Designing an antibody Fv against SdhE

The starting design is an antibody Fv whose loops sit across helices and adjoining loops of the bacterial FAD assembly factor SdhE. Every structure and binding outcome here is computed rather than measured.

Target: MDRAEYERLRWRCIRRGLLELDLTLTKFLDQEFDKLTEPEVEAFKKLAELEDWDFLGLIVGGKELSDPHEAAVLAKLRKC

Starting design: VH: QVQLVQSGAEVKKPGSSVKVSCKASGGTFSSYSIHWVRQAPGQGLEWIGRISSRYGFINYNQKFKGRATITADKSTSTAYMELSSLRSEDTAVYYCARRSRDQSGILSYWGQGTLVTVSS VL: QIQLTQSPSSLSASVGDRVTITCSASSSVYNMYWYQQKPGKAPKAWIYYTSNLESGVPSRFSGSGSGTDYTLTISSLQPEDFATYYCQQITSASRTFGGGTKVEIK

Predicted complex (target, then binder):
Amino acid sequence: MDRAEYERLRWRCIRRGLLELDLTLTKFLDQEFDKLTEPEVEAFKKLAELEDWDFLGLIVGGKELSDPHEAAVLAKLRKC
Amino acid sequence: QVQLVQSGAEVKKPGSSVKVSCKASGGTFSSYSIHWVRQAPGQGLEWIGRISSRYGFINYNQKFKGRATITADKSTSTAYMELSSLRSEDTAVYYCARRSRDQSGILSYWGQGTLVTVSS
Amino acid sequence: QIQLTQSPSSLSASVGDRVTITCSASSSVYNMYWYQQKPGKAPKAWIYYTSNLESGVPSRFSGSGSGTDYTLTISSLQPEDFATYYCQQITSASRTFGGGTKVEIK
Repeated sequence: MDRAEYERLRWRCIRRGLLELDLTLTKFLDQEFDKLTEPEVEAFKKLAELEDWDFLGLIVGGKELSDPHEAAVLAKLRKC
Repeated sequence: QVQLVQSGAEVKKPGSSVKVSCKASGGTFSSYSIHWVRQAPGQGLEWIGRISSRYGFINYNQKFKGRATITADKSTSTAYMELSSLRSEDTAVYYCARRSRDQSGILSYWGQGTLVTVSS
Repeated sequence: QIQLTQSPSSLSASVGDRVTITCSASSSVYNMYWYQQKPGKAPKAWIYYTSNLESGVPSRFSGSGSGTDYTLTISSLQPEDFATYYCQQITSASRTFGGGTKVEIK
């Protein structure tokens, strides 16, 4: 992912308007994003398209996702 | 590019129901919420509710809970809003809307609006 | 549910005037969002994240605020700014709009 694409993704992730979500995503982008495989990066991009309450609801809830790459990314998000 | 096309204007009698459709194109339908917002003549904007079909999230404004039903058909990329037990004060333009991919939750894409007139 | 109160409900001003519209929330919100609506048209996204202008929005527009108190300012009013402006919060799952501020040009 080039720097311009990453900076757009980051900006979209850390300024969403829900503090708990913004802090979680900031930590994830700083500590875990560089470790993702290509399919996991695409899965994260798709999750990041969710509305804030949906995304936070997945992170703080127990819902299991059927897509294995989304599930792997969500597991990392839940530990941030 | 994202486009939202709504069903045509409707004239309804009090006590009946109306179902407005919103067909989305130019994006990933299931990952984005479709929001419903109405505007009575000369009045402000009123959020009705939203649906995100990928993970099954639905929320309603409490004012419309019990009268509004929001659904989606992923195979046709179409969201629906049904309002039951119609009254004259339900006369309004009904909009569907969704956010852009790169913005926060602001509603950047709007349908053309559907005028629903409730009269006897 | 977070209630938003816009003030004034309407105003009339001359070309070149500075116009300020306020939006007060019943409880603290993280950001404020603004829409412009012209008669007969759907609303347009205008300002997001409190202060960020949507693409194509003239630089005479600005947004500011925090907590419960937010503003939209037009530094030098132009004829094309005739519209109704709505604030919105999305801090809660149930989105709410302000009642709108109609801006009329003298």

Numbering is sequential along each chain. Heavy-chain Y55 and F57 cover a leucine-rich patch around target L50 and L58. Heavy-chain R50 and R54 form salt bridges with target D54 and E70, respectively, and light-chain R95 pairs with target E51. Each new design is built on the incumbent, the best so far, and compared with it.

Q: Is binding lost with heavy-chain S31T and F57S plus light-chain Y49M?

A: Yes, predicted binding declines sharply. Heavy-chain F57 rests on target D54 and L58, light-chain Y49 hydrogen-bonds to the backbone of target R15 and R16, and heavy-chain S31 is peripheral. Removing two aromatic rings plausibly costs packing, but no reliable pose emerges to confirm it.

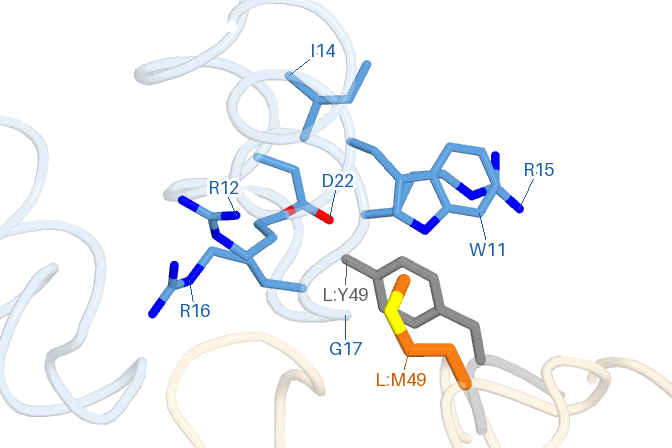
Light-chain Y49M near target R15 and R16, with the old side chain gray, the new one orange and target residues blue. Each close-up shows one of several predicted models, with close polar atoms joined by dashes; a bond that most other predictions lack is treated as absent in the text.

Q: Do heavy-chain T28D and S31N plus light-chain T91G make the binder stick better?

A: No, predicted binding stays roughly where it was. Both CDR-H1 positions only graze the target to begin with. Light-chain G91 loses a backbone hydrogen bond to target W53, while heavy-chain S33 and R50 gain polar contacts with target E51, perhaps compensating. The starting design stays.

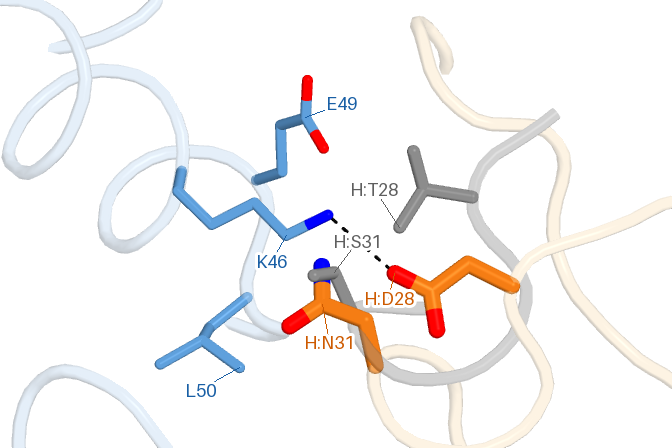
Heavy-chain S31N and T28D with target K46, E49 and L50.

Q: How would you rate heavy-chain S52I with light-chain Y49R and I90L?

A: Beneficial, by prediction, and this becomes the incumbent. In CDR-L2, R49 trades tyrosine's contacts with target R15 and R16 for a salt bridge to target D52. That pairing may outweigh sitting near the positive R16. The other two positions touch only lightly before and after, though no substitution is tested alone.

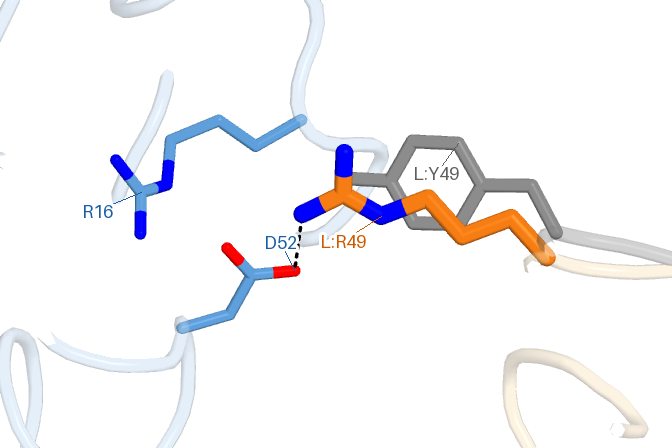
Light-chain Y49R with target R16 and D52, the old binder overlaid on the new pose.

Q: Is binding lost with heavy-chain R50D and Y55A plus light-chain S92M?

A: Yes, modelled binding falls steeply, leaving no dependable pose. Aspartate puts a negative charge where heavy-chain R50 paired with target D54. Alanine cannot reproduce tyrosine's packing against the target leucines or its hydrogen bond to target E70. Either loss seems more serious than changing light-chain S92, which just brushes target W53.

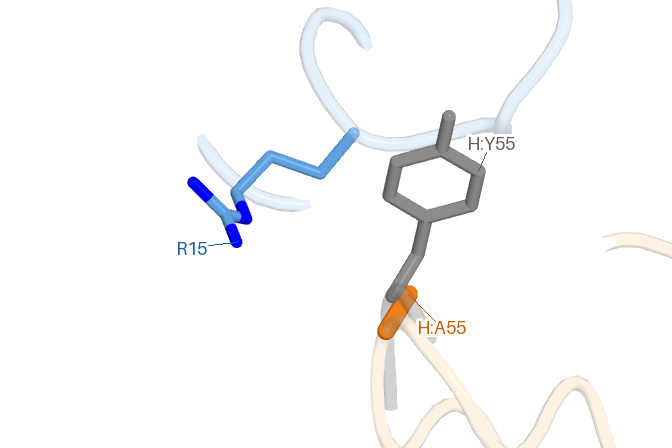
Heavy-chain Y55A with target R15, the old binder overlaid on the new pose.

Q: In your view, do heavy-chain R54N and F57Y plus light-chain R49D improve the grip?

A: No, predicted binding worsens. The salt bridges from heavy-chain R54 to target E70 and from light-chain R49 to target D52 both disappear. Heavy-chain Y57 keeps target D54 and K63 but loses L58. Any of these losses could contribute.

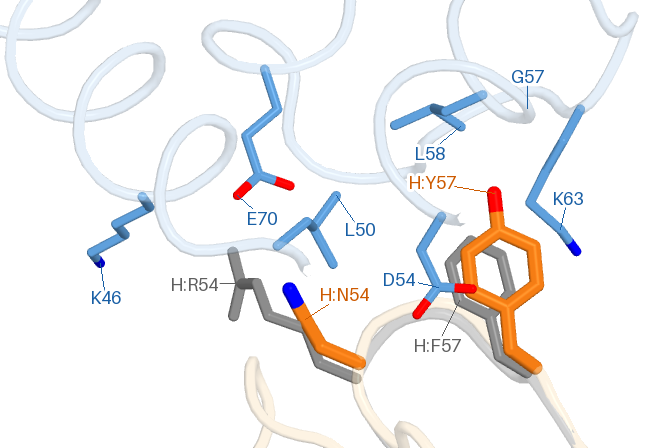
Heavy-chain F57Y and R54N with target D54, L58, K63 and E70.

Q: How do you rate heavy-chain R54N and G105L with light-chain L90I?

A: Most likely very harmful, as the complex cannot be modelled confidently. Asparagine again removes the charge facing target E70. Heavy-chain G105, in CDR-H3, lies beside target E51, where leucine may not fit. Light-chain L90 has little contact to lose.

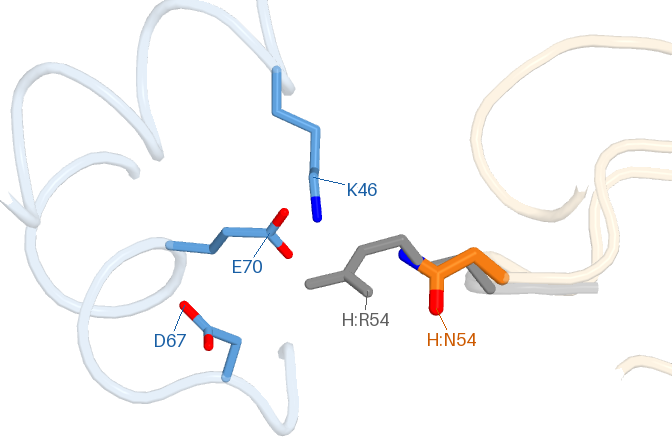
Heavy-chain R54N with target K46, D67 and E70.

Q: Does binding suffer with heavy-chain F57R and R101E?

A: Yes, it is predicted to suffer badly. Arginine replaces a ring lying against target L58 and brings positive charge toward target K63. Glutamate goes where R101 skims the acidic target E49. Repulsion is plausible at both sites, but the pose is too uncertain to tell.

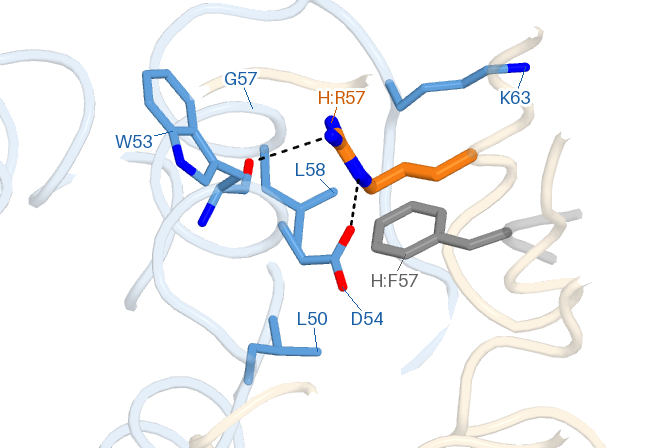
Heavy-chain F57R with target D54, L58 and K63.

Q: Would heavy-chain S31E and F57Q plus light-chain S92W make the binder hold tighter?

A: No, computed binding is worse. Heavy-chain E31 gains a salt bridge to target K46, and light-chain W92 settles against target W53 and G57. Heavy-chain Q57, however, gives up the ring's packing on target D54, L58 and K63, which apparently matters more.

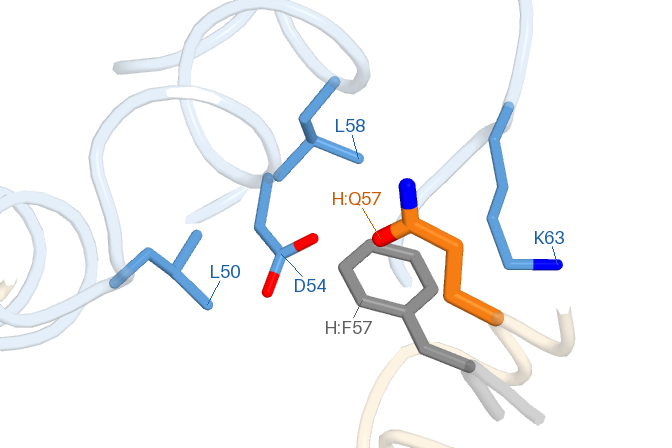
Heavy-chain F57Q with target L50, D54, L58 and K63.

Q: What is your verdict on heavy-chain R50W and R99K?

A: Strongly harmful in the prediction, with no trustworthy pose. Tryptophan cannot form the salt bridge to target D54. Lysine keeps the charge in CDR-H3 but may miss arginine's hydrogen bond to the backbone of target E49.

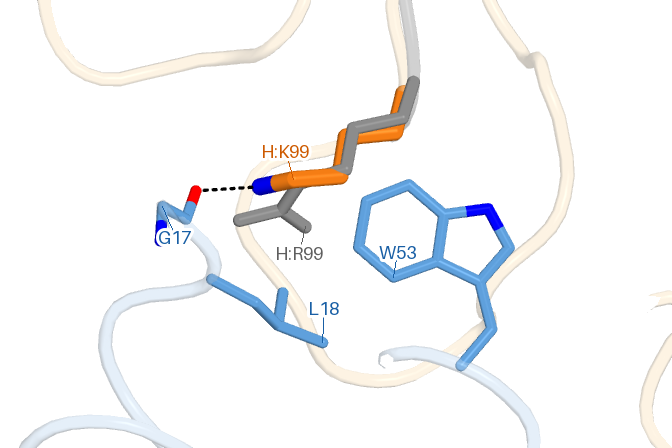
Heavy-chain R99K with target G17, L18 and W53, the old binder overlaid on the new pose.

Q: Is binding lost with heavy-chain F57W and light-chain L90I?

A: No, a large gain is predicted, and this becomes the incumbent. In CDR-H2, tryptophan keeps phenylalanine's contacts with target D54, L58 and K63 and also reaches L50. Light-chain I90, the starting residue restored, only grazes target W53. Broader coverage of the hydrophobic patch is the likelier explanation, although the two substitutions arrive together.

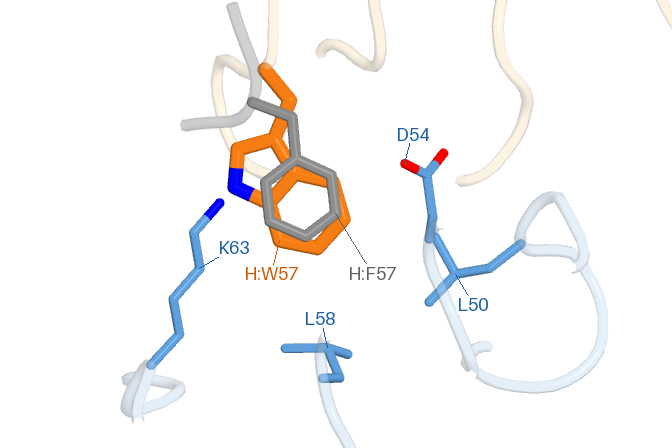
Heavy-chain F57W with target L50, D54, L58 and K63.

Q: Do heavy-chain S31K, I52S and R54S help the binder stick?

A: No, predicted binding is far worse. S54 loses the bridge to target E70 and the packing against target K46, while neighbouring heavy-chain Y55 stops packing against E70. K31 still touches target E49 but without a hydrogen bond, and position 52 remains a marginal contact.

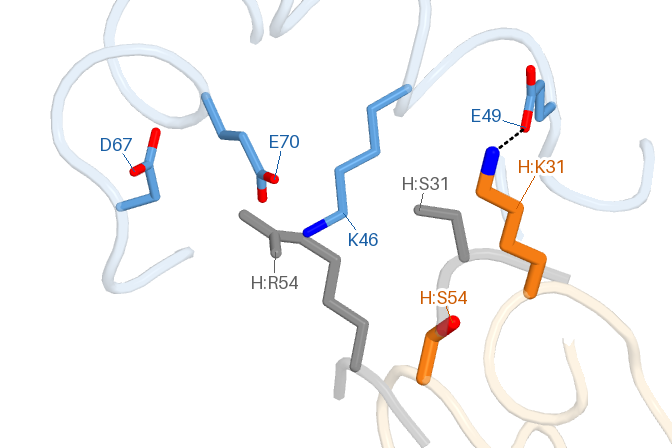
Heavy-chain R54S and S31K with target K46, E49 and E70.

Q: How would you judge heavy-chain S33A, R50L and W57F?

A: Very harmful, most likely, since no convincing pose is found. Leucine removes the charge paired with target D54, and phenylalanine shrinks the ring that reaches target L50. The share due to changing S33, which rests against target E51, cannot be separated.

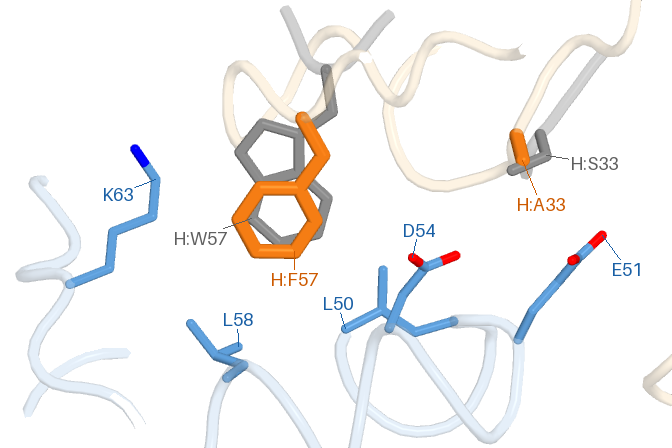
Heavy-chain W57F and S33A with target L50, E51, D54 and L58.

Q: Is binding lost with heavy-chain S31K and light-chain A93N?

A: No, predicted binding is preserved, and the incumbent stays. Lysine keeps the packing against target E49 but drops serine's hydrogen bond. Light-chain position 93 makes no lasting contact either way. This tolerance suggests that I52S or R54S caused the earlier decline involving S31K.

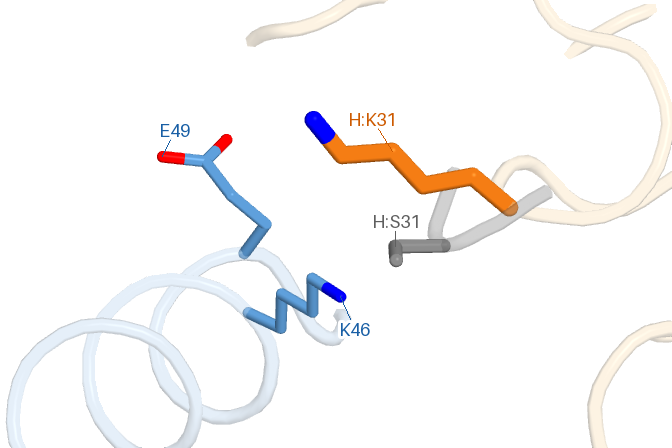
Heavy-chain S31K with target K46 and E49.

Q: Do heavy-chain Y32R and Y55I plus light-chain Y48F strengthen binding?

A: No, modelled binding weakens. Heavy-chain R32 turns packing against target E49 into a salt bridge but approaches the positive target R12. Heavy-chain I55 loses tyrosine's packing on target L50, L65 and E70 and its hydrogen bond to E70, probably the main cost. Light-chain position 48, in the framework, has no stable contact before or after.

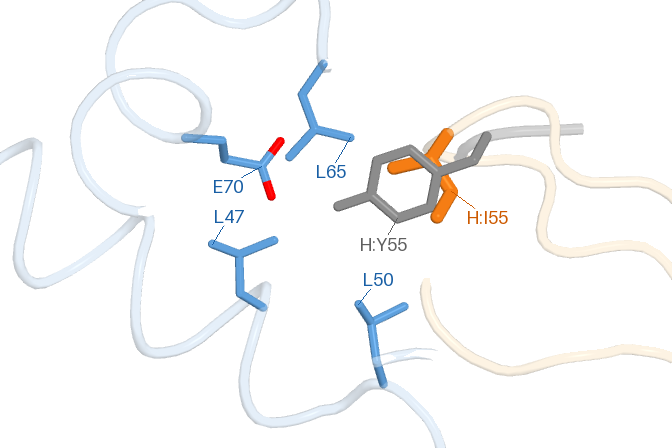
Heavy-chain Y55I with target L47, L50, L65 and E70.

Q: How would you rate heavy-chain R50L with light-chain R95L?

A: Very harmful, by prediction. The arginines bridge to target D54 and E51, respectively, and neither leucine engages the target. This design alone cannot say which bridge matters more.

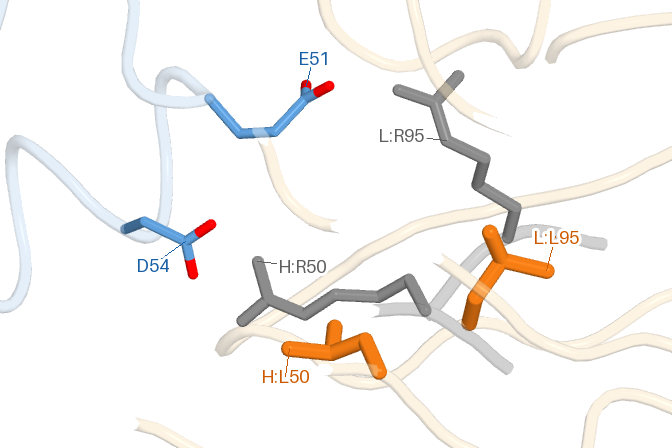
Heavy-chain R50L and light-chain R95L with target E51 and D54.

Q: Is binding lost with heavy-chain S33A plus light-chain A93N and R95L?

A: No, predicted binding improves, making this the incumbent. Heavy-chain A33 lies against target E51 as serine did, light-chain N93 stays unengaged, and light-chain L95 gives up the bridge to E51. Elsewhere, heavy-chain R99 gains a hydrogen bond to the backbone of target A48, and light-chain S92 packs against target W53. These contacts do not clearly explain the gain, but the result points to heavy-chain R50L as the previous design's problem.

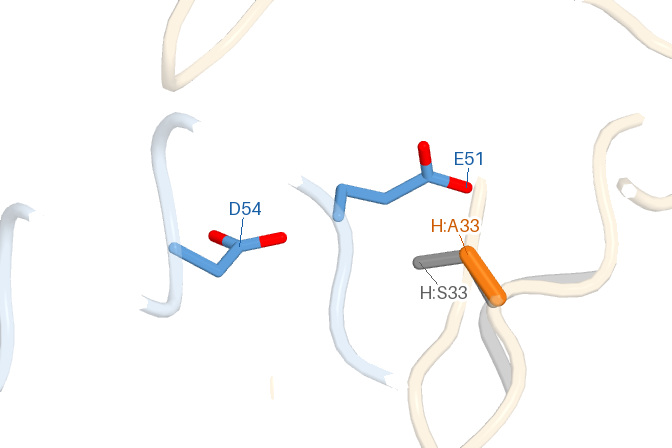
Heavy-chain S33A with target E51 and D54.

This last design is the best overall, with a confidently modelled interface and far better predicted binding than the start. It carries heavy-chain S33A, S52I and F57W and light-chain Y49R, A93N and R95L.

Final design: VH: QVQLVQSGAEVKKPGSSVKVSCKASGGTFSSYAIHWVRQAPGQGLEWIGRIISRYGWINYNQKFKGRATITADKSTSTAYMELSSLRSEDTAVYYCARRSRDQSGILSYWGQGTLVTVSS VL: QIQLTQSPSSLSASVGDRVTITCSASSSVYNMYWYQQKPGKAPKAWIYRTSNLESGVPSRFSGSGSGTDYTLTISSLQPEDFATYYCQQITSNSLTFGGGTKVEIK

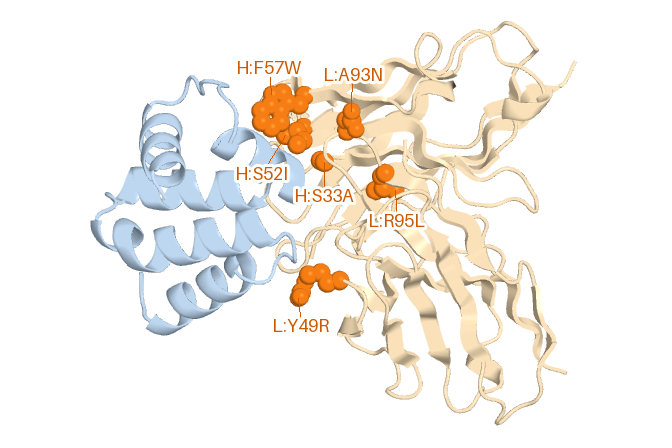
The final complex, with the target pale blue, the binder pale orange and side chains that differ from the start as orange spheres.

What does SdhE want from a binder? The predictions favor an interface carried by CDR-H2, with aromatic rings over the target's leucines and arginines facing the adjacent acids. On the heavy chain, that means tryptophan at 57 for target L50 and L58, tyrosine at 55 for target L50, L65 and E70, and arginines at 50 and 54 for target D54 and E70. Heavy-chain I52 and light-chain R49 belong to an improving combination, the latter ending up against target R15 and R16. Heavy-chain 31 and light-chain 93 tolerate change, and light-chain 95 need not be charged.

Although substitutions always come in groups here, the predictions argue against replacing heavy-chain R50, R54 or Y55, and against small or polar side chains at heavy-chain 57. New salt bridges from CDR-H1 do not appear to repay lost aromatic packing.